Substitutions in a minibinder against a bacterial HIT domain-containing protein

An asparagine stands out in this site on a bacterial HIT domain-containing protein, offering a polar amide beside a largely hydrophobic stretch. All structures and outcomes here come from a structural model, so they are plausible predictions that remain unmeasured.

Target sequence: MEHIWAPWRIQYILGEKPEGCILCDKPAEKKDVENYILYRGKTNFIMLNSYPYNPGHLLIAPYSHVSDPGKLTEEERNEHFELISKSLEVLKKAFDPGGFNIGANIGKVAGAGIEDHFHSHIVPRWQGDTNYIPVLADLRVIPQALSDTYQMLRGKF

Starting binder, 65 residues: SWHLTLSEIADLIRAGKYKEAKELIEAFKKELDNAPESEGELRLHFMKKAASVMMEYVEEKLAQQ

Folding the sequences together gives this model.
């Protein structure tokens, strides 16, 4: 787990970041397929994480660029959770996971890769995945499946 | 379950037991080819991809021995 569980996330965290915010920039571009945007809500969007822990790893983010979820409006917070709930339904049907991790990393100490723009992670989980996922990740199975995952989830929200 | 099979294959790969891994991957691929469509299309697709990539790796390692 600790040495190979997400090696590409280490590069993302430690490497040179884009000067802009990808959570602002990607929804502003009309390139949903290229940017892996699965759904555009009124105040939040859903995208496939290009640096996934597990298959089906989603990000949900408001369009608003705020780091503190307490600064979101009531409408933004309500839709955010509604889209989390919808994502669980879609992922359950598509992957039949044993469970999920739902959460956000707030601040660099918590491991936030994008600390200035609040977003939630939804990570499908299976019994035994901590044992086999590191091998699949080392062989780049999960990144190689990203385009197929996007195509098969598109239109399900 | 398929996830327990993946875990067993991963153990064999970590241990460098590539002949044993290959045999298990072959059996796994046959099981996946016979899986009913009710198993969820994306889950089955991911498992087939994983089996294929793991087999390529194991065969490469065996060719290096």
């Amino acid at each position: 787990m600790e040495h190979i569980w997400a090696p590409w996330r280490i590069q993302y965290i430690l490497g040179e970041k884009p000067e802009g915010c990808i959570l602002c920039d990607k929804p502003a571009e009309k390139k949903d397929v290229e940017n892996y945007i699965l759904y555009r809500g009124k105040t939040n969007f859903i995208m496939l994480n290009s640096y996934p822990y597990n298959p089906g790893h989603l990000l949900i983010a408001p369009y608003s660029h705020v780091s503190d979820p307490g600064k979101l409006t009531e409408e933004e917070r309500n839709e955010h959770f509604e889209l989390i709930s919808k994502s669980l339904e879609v992922l359950k049907k598509a992957f039949d996971p044993g469970g999920f991790n739902i959460g956000a990393n707030i601040g660099k100490v918590a491991g936030a890769g994008i600390e200035d723009h609040f977003h939630s992670h939804i990570v499908p989980r299976w019994q035994g995945d901590t044992n086999y996922i590191p091998v699949l990740a080392d062989l780049r199975v999960i990144p190689q499946a990203l385009s197929d995952t996007y195509q098969m989830l598109r239109g399900k929200f | 379950s398929w996830h327990l099979t993946l875990s067993e294959i991963a153990d064999l790969i970590r241990a460098g037991k590539y002949k044993e891994a290959k045999e298990l991957i072959e059996a796994f691929k046959k099981e996946l080819d016979n899986a009913p469509e009710s198993e969820g299309e994306l889950r089955l697709h991911f498992m087939k991809k994983a089996a294929s990539v793991m087999m390529e790796y194991v065969e490469e390692k065996l060719a290096q021995q």

The binder's first helix meets that asparagine, N131, along with target W126, Y132 and V135. Its third helix runs from target A94 and M152 toward L136 and L139. Each step alters the working design, the best so far, and is compared with it.

Q: What do L42A and V53A, both in helix 3, do to the starting design?

A: The pair is expected to help and is kept. Binder A42 gives up leucine's contacts with target T149 and L153, retains A94, F95 and M152, and gains a backbone hydrogen bond with A94. Where valine rested against target V141, A53 only grazes V141 and L139. Binder K49 trades target Q144 for A145 and a salt bridge with D148, while binder M54 reaches L139. Smaller side chains may let the helix settle closer, though neither substitution can be credited alone.

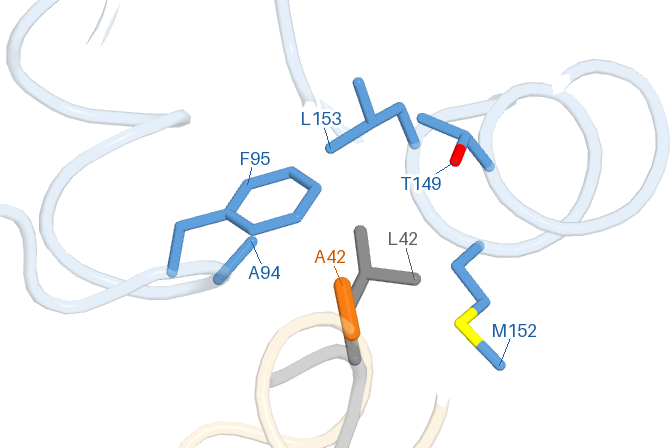
L42A beside target A94, F95, T149, M152 and L153, with the old side chain gray, the new one orange and target residues blue. In every panel, a dashed line is a polar contact in that particular model; the text goes by what most predictions agree on, which may be fewer bonds.

Q: How do A42D and R43Y fare in the same helix?

A: They rank far worse, and the binder cannot be placed reliably. Aspartate may be costly in alanine's nonpolar seat by target F95 and M152, and tyrosine cannot reproduce R43's salt bridge with target D96.

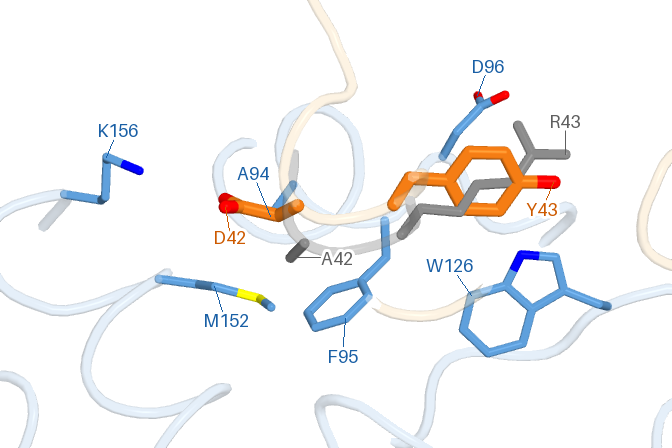
A42D and R43Y near target A94, F95, D96, W126 and M152.

Q: What if R43Y comes with E26D, in helix 2?

A: This ranks worse. Binder Y43 keeps the backbone bond to target A94 and contact with F95, and adds W126, but loses the D96 salt bridge. Position 26 has no steady target contact either way, so the lost charge pair is the likelier, though unisolated, cause.

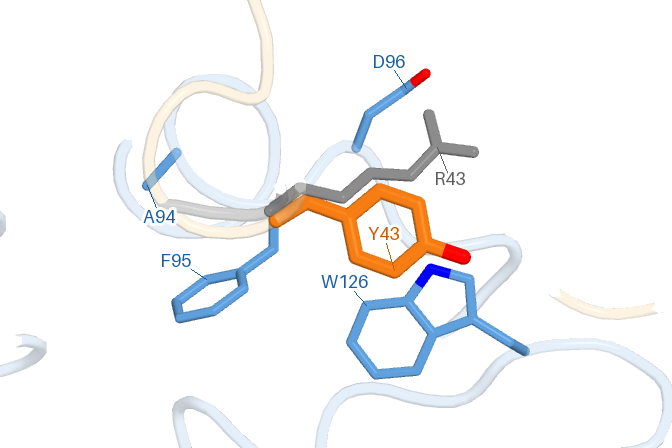
R43Y with target A94, F95, D96 and W126.

Q: What follows from R14M, in helix 1?

A: It is expected to hurt greatly, leaving no dependable binding geometry. Arginine hydrogen-bonds to both the backbone and side chain of target N131. Methionine has no side-chain donor, which probably explains the loss.

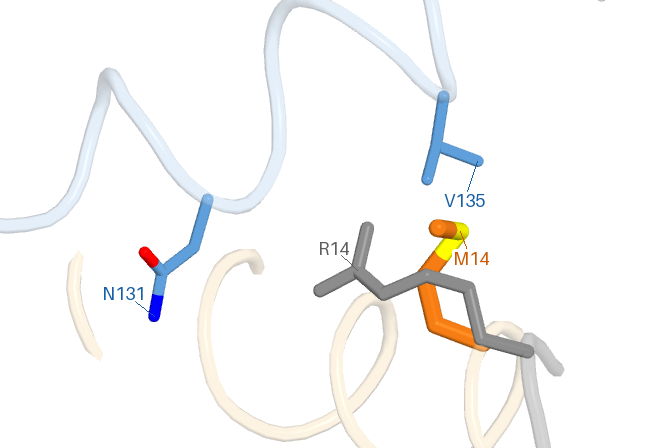
R14M with target N131 and V135.

Q: How does K49E, in helix 3, compare?

A: It ranks worse, and the binder's placement becomes uncertain. Lysine lies against target A145 and pairs with D148, so glutamate presumably turns attraction into repulsion.

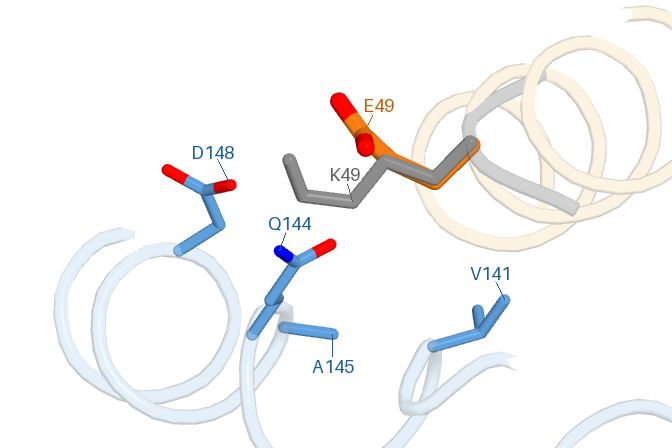
K49E near target V141, Q144, A145 and D148.

Q: What about R14K in helix 1 with F46Y in helix 3?

A: Together they are expected to hurt. Lysine preserves the bonds to target N131, and tyrosine sits among target P55, L136, V141 and I142 as phenylalanine does. The contacts do not explain the decline.

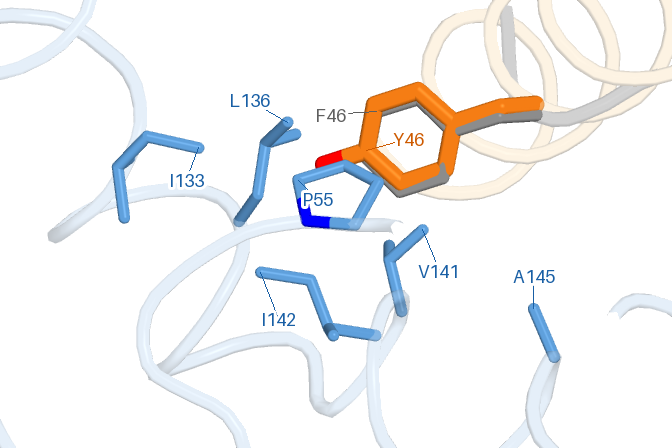
F46Y among target P55, I133, L136, V141, I142 and A145.

Q: What does H45K do in helix 3?

A: The design ranks worse. Histidine hydrogen-bonds to target D148 and leans on both D148 and M152, whereas lysine only brushes D148. An opposite charge nearby does not guarantee a salt bridge.

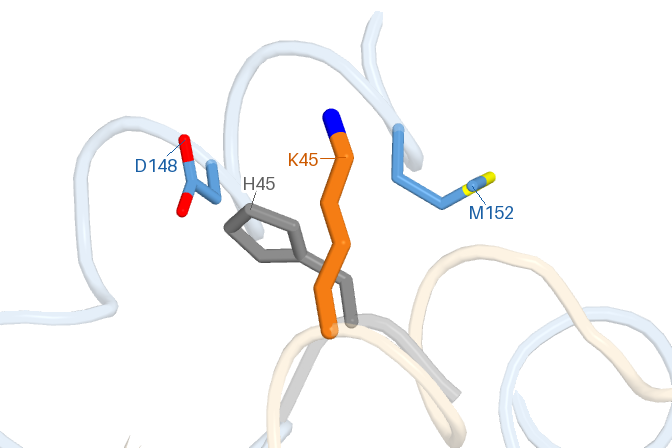
H45K with target D148 and M152.

Q: And H45R?

A: It too is expected to hurt. Arginine lies against target D148 but loses the hydrogen bond and the M152 contact. Both basic replacements leave M152, suggesting that this nonpolar contact matters.

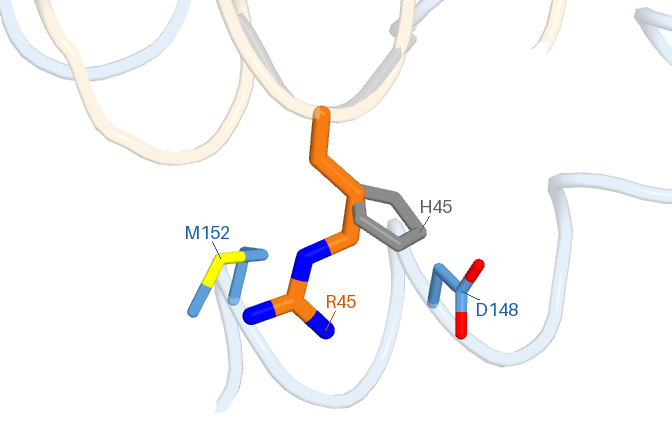
H45R with target D148 and M152.

Q: Where do R14H and A42V together rank?

A: Worse than the working design. Binder H14 touches target V135 but makes no bonds to N131. Binder V42 keeps alanine's neighbors without the backbone bond to target A94. Among other shifts, binder F46 loses target V141 and I142. Either substitution could be responsible.

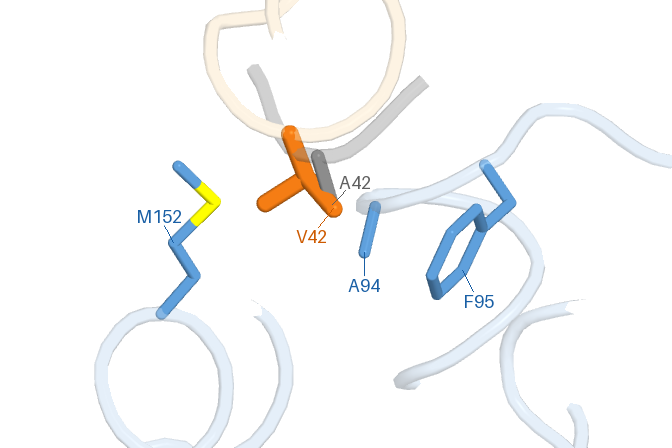
A42V with target A94, F95 and M152.

Q: What happens with L6I in helix 1 and M54W in helix 3?

A: The result ranks far worse, with no trustworthy arrangement of the complex. Binder L6 normally meets target Y132, and M54 meets target L136 and L139. Isoleucine's branching or tryptophan's bulk may spoil these fits.

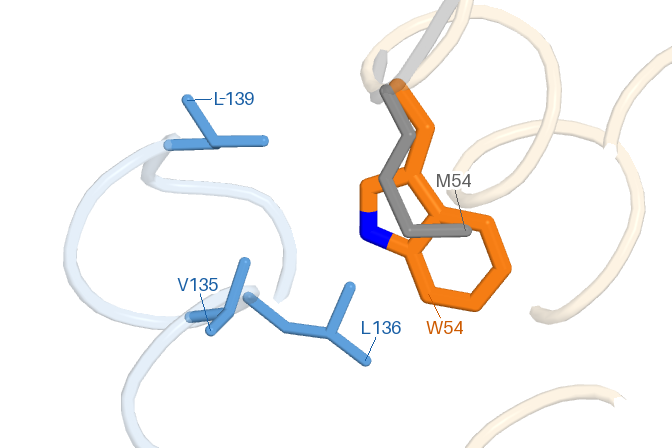
M54W laid onto the earlier design's pose, with target V135, L136 and L139.

Q: How does R14G fare with A50Q, in helix 3?

A: The combination is expected to hurt badly, and the binding position is unresolved. Glycine removes the side chain that bonds to target N131 and tends to weaken helices. Glutamine puts a larger, polar group where alanine fits against target L136. Both may contribute.

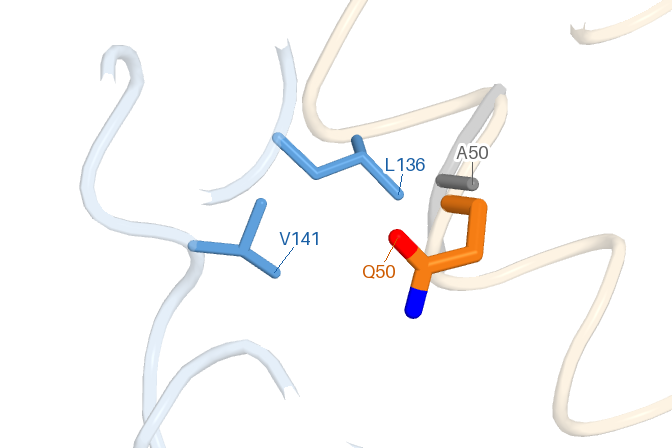
A50Q with target L136 and V141.

Q: What comes of E39A, in a loop, with H45M?

A: This ranks better and becomes the working design. Methionine forgoes histidine's hydrogen bond but stays against target D148 and M152 and reaches A145. Binder K49 also nestles against D148. Position 39 has no steady target contact before or after, so methionine's flexible, nonpolar fit is the more visible explanation, although E39A may contribute.

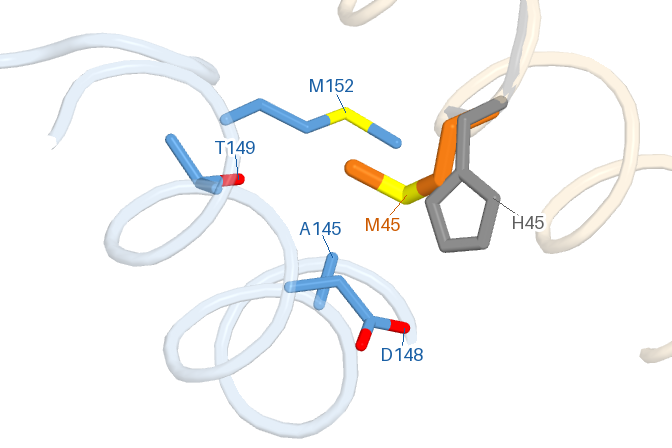
H45M with target A145, D148, T149 and M152.

Q: What is the effect of R14L?

A: It ranks far worse. Leucine contacts target V135 but cannot hydrogen-bond to N131. As with methionine here, hydrophobic surface seems a poor exchange for arginine's polar bonds.

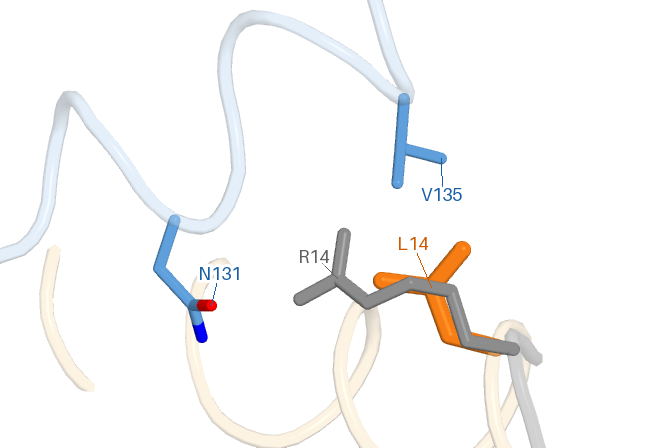
R14L with target N131 and V135.

Q: How do E41T and A53Y, both in helix 3, compare?

A: They are expected to hurt greatly. Threonine retains only a trace of glutamate's contact with target M152. Tyrosine gains target V141 and a hydrogen bond to Q144, yet binder M45 loses target A145 and K49 sits less snugly against D148. The large ring may displace the helix, but its effect is not isolated.

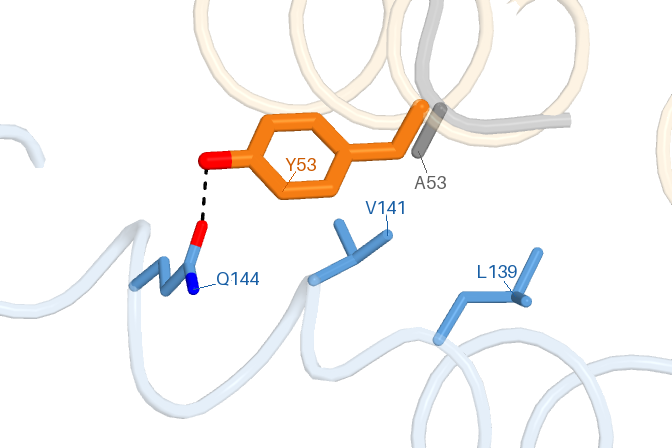
A53Y with target L139, V141 and Q144.

Q: What does F28L do in helix 2?

A: It is expected to help and is carried forward. Neither residue steadily touches the target, so interface contacts offer no explanation. A change in the binder's internal packing is one possibility.

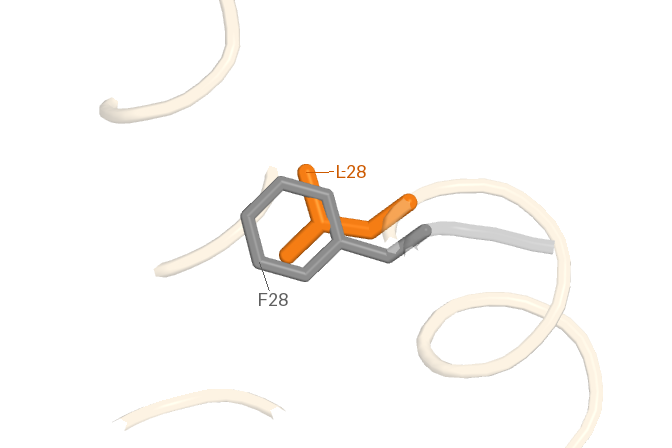
F28L, with no target residue close enough to be drawn.

Q: What about L4K, in helix 1, with K49E?

A: The pair ranks far worse. Binder K4 loses leucine's contact with target Q127. Binder E49 replaces the salt bridge with a like charge near target D148, and M45 loses target A145. Repulsion fits the earlier K49E result, though L4K may add to the damage.

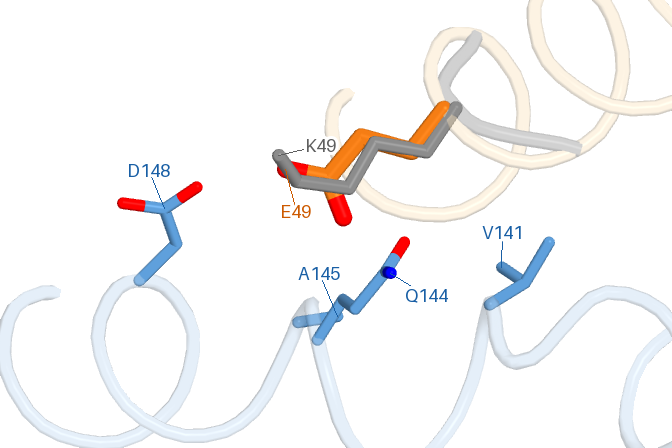
K49E beside target V141, Q144, A145 and D148.

The best design overall carries F28L, E39A, L42A, H45M and V53A. It ranks far better than the start, and its interface is predicted with confidence.

Final sequence: SWHLTLSEIADLIRAGKYKEAKELIEALKKELDNAPESAGEARLMFMKKAASAMMEYVEEKLAQQ

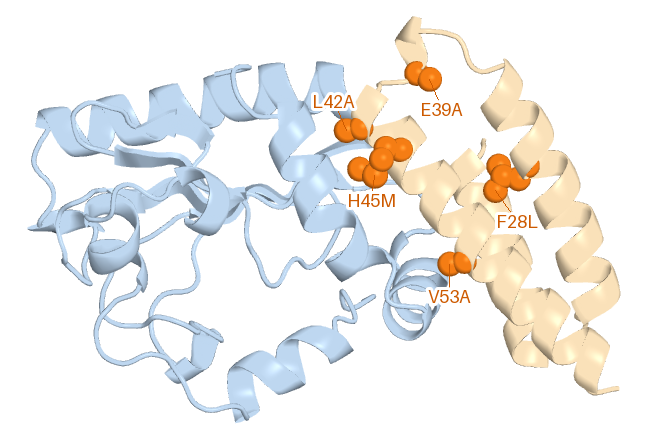
The final complex, with the target pale blue, the binder pale orange and side chains that differ from the start as orange spheres.

On helix 1, the predictions favor polar partners for target N131: binder S7, D11 and especially arginine at 14, where nonpolar replacements are costly. Binder H3, L6 and A10 cover target Y132 alongside them.

On helix 3, they favor R43 and K49 opposite target D96 and D148, with nonpolar M45 near target M152. Binder F46, A50, M54 and Y57 cover the hydrophobic patch around target L136 and L139. Small residues appear to suit binder positions 42 and 53, though that evidence, like the evidence for M45, comes from paired substitutions.

The predictions argue against an acid at binder position 49 and lysine or arginine at 45. More tentatively, they discourage charge at 42, loss of the positive charge at 43, and added bulk at 50, 53 or 54.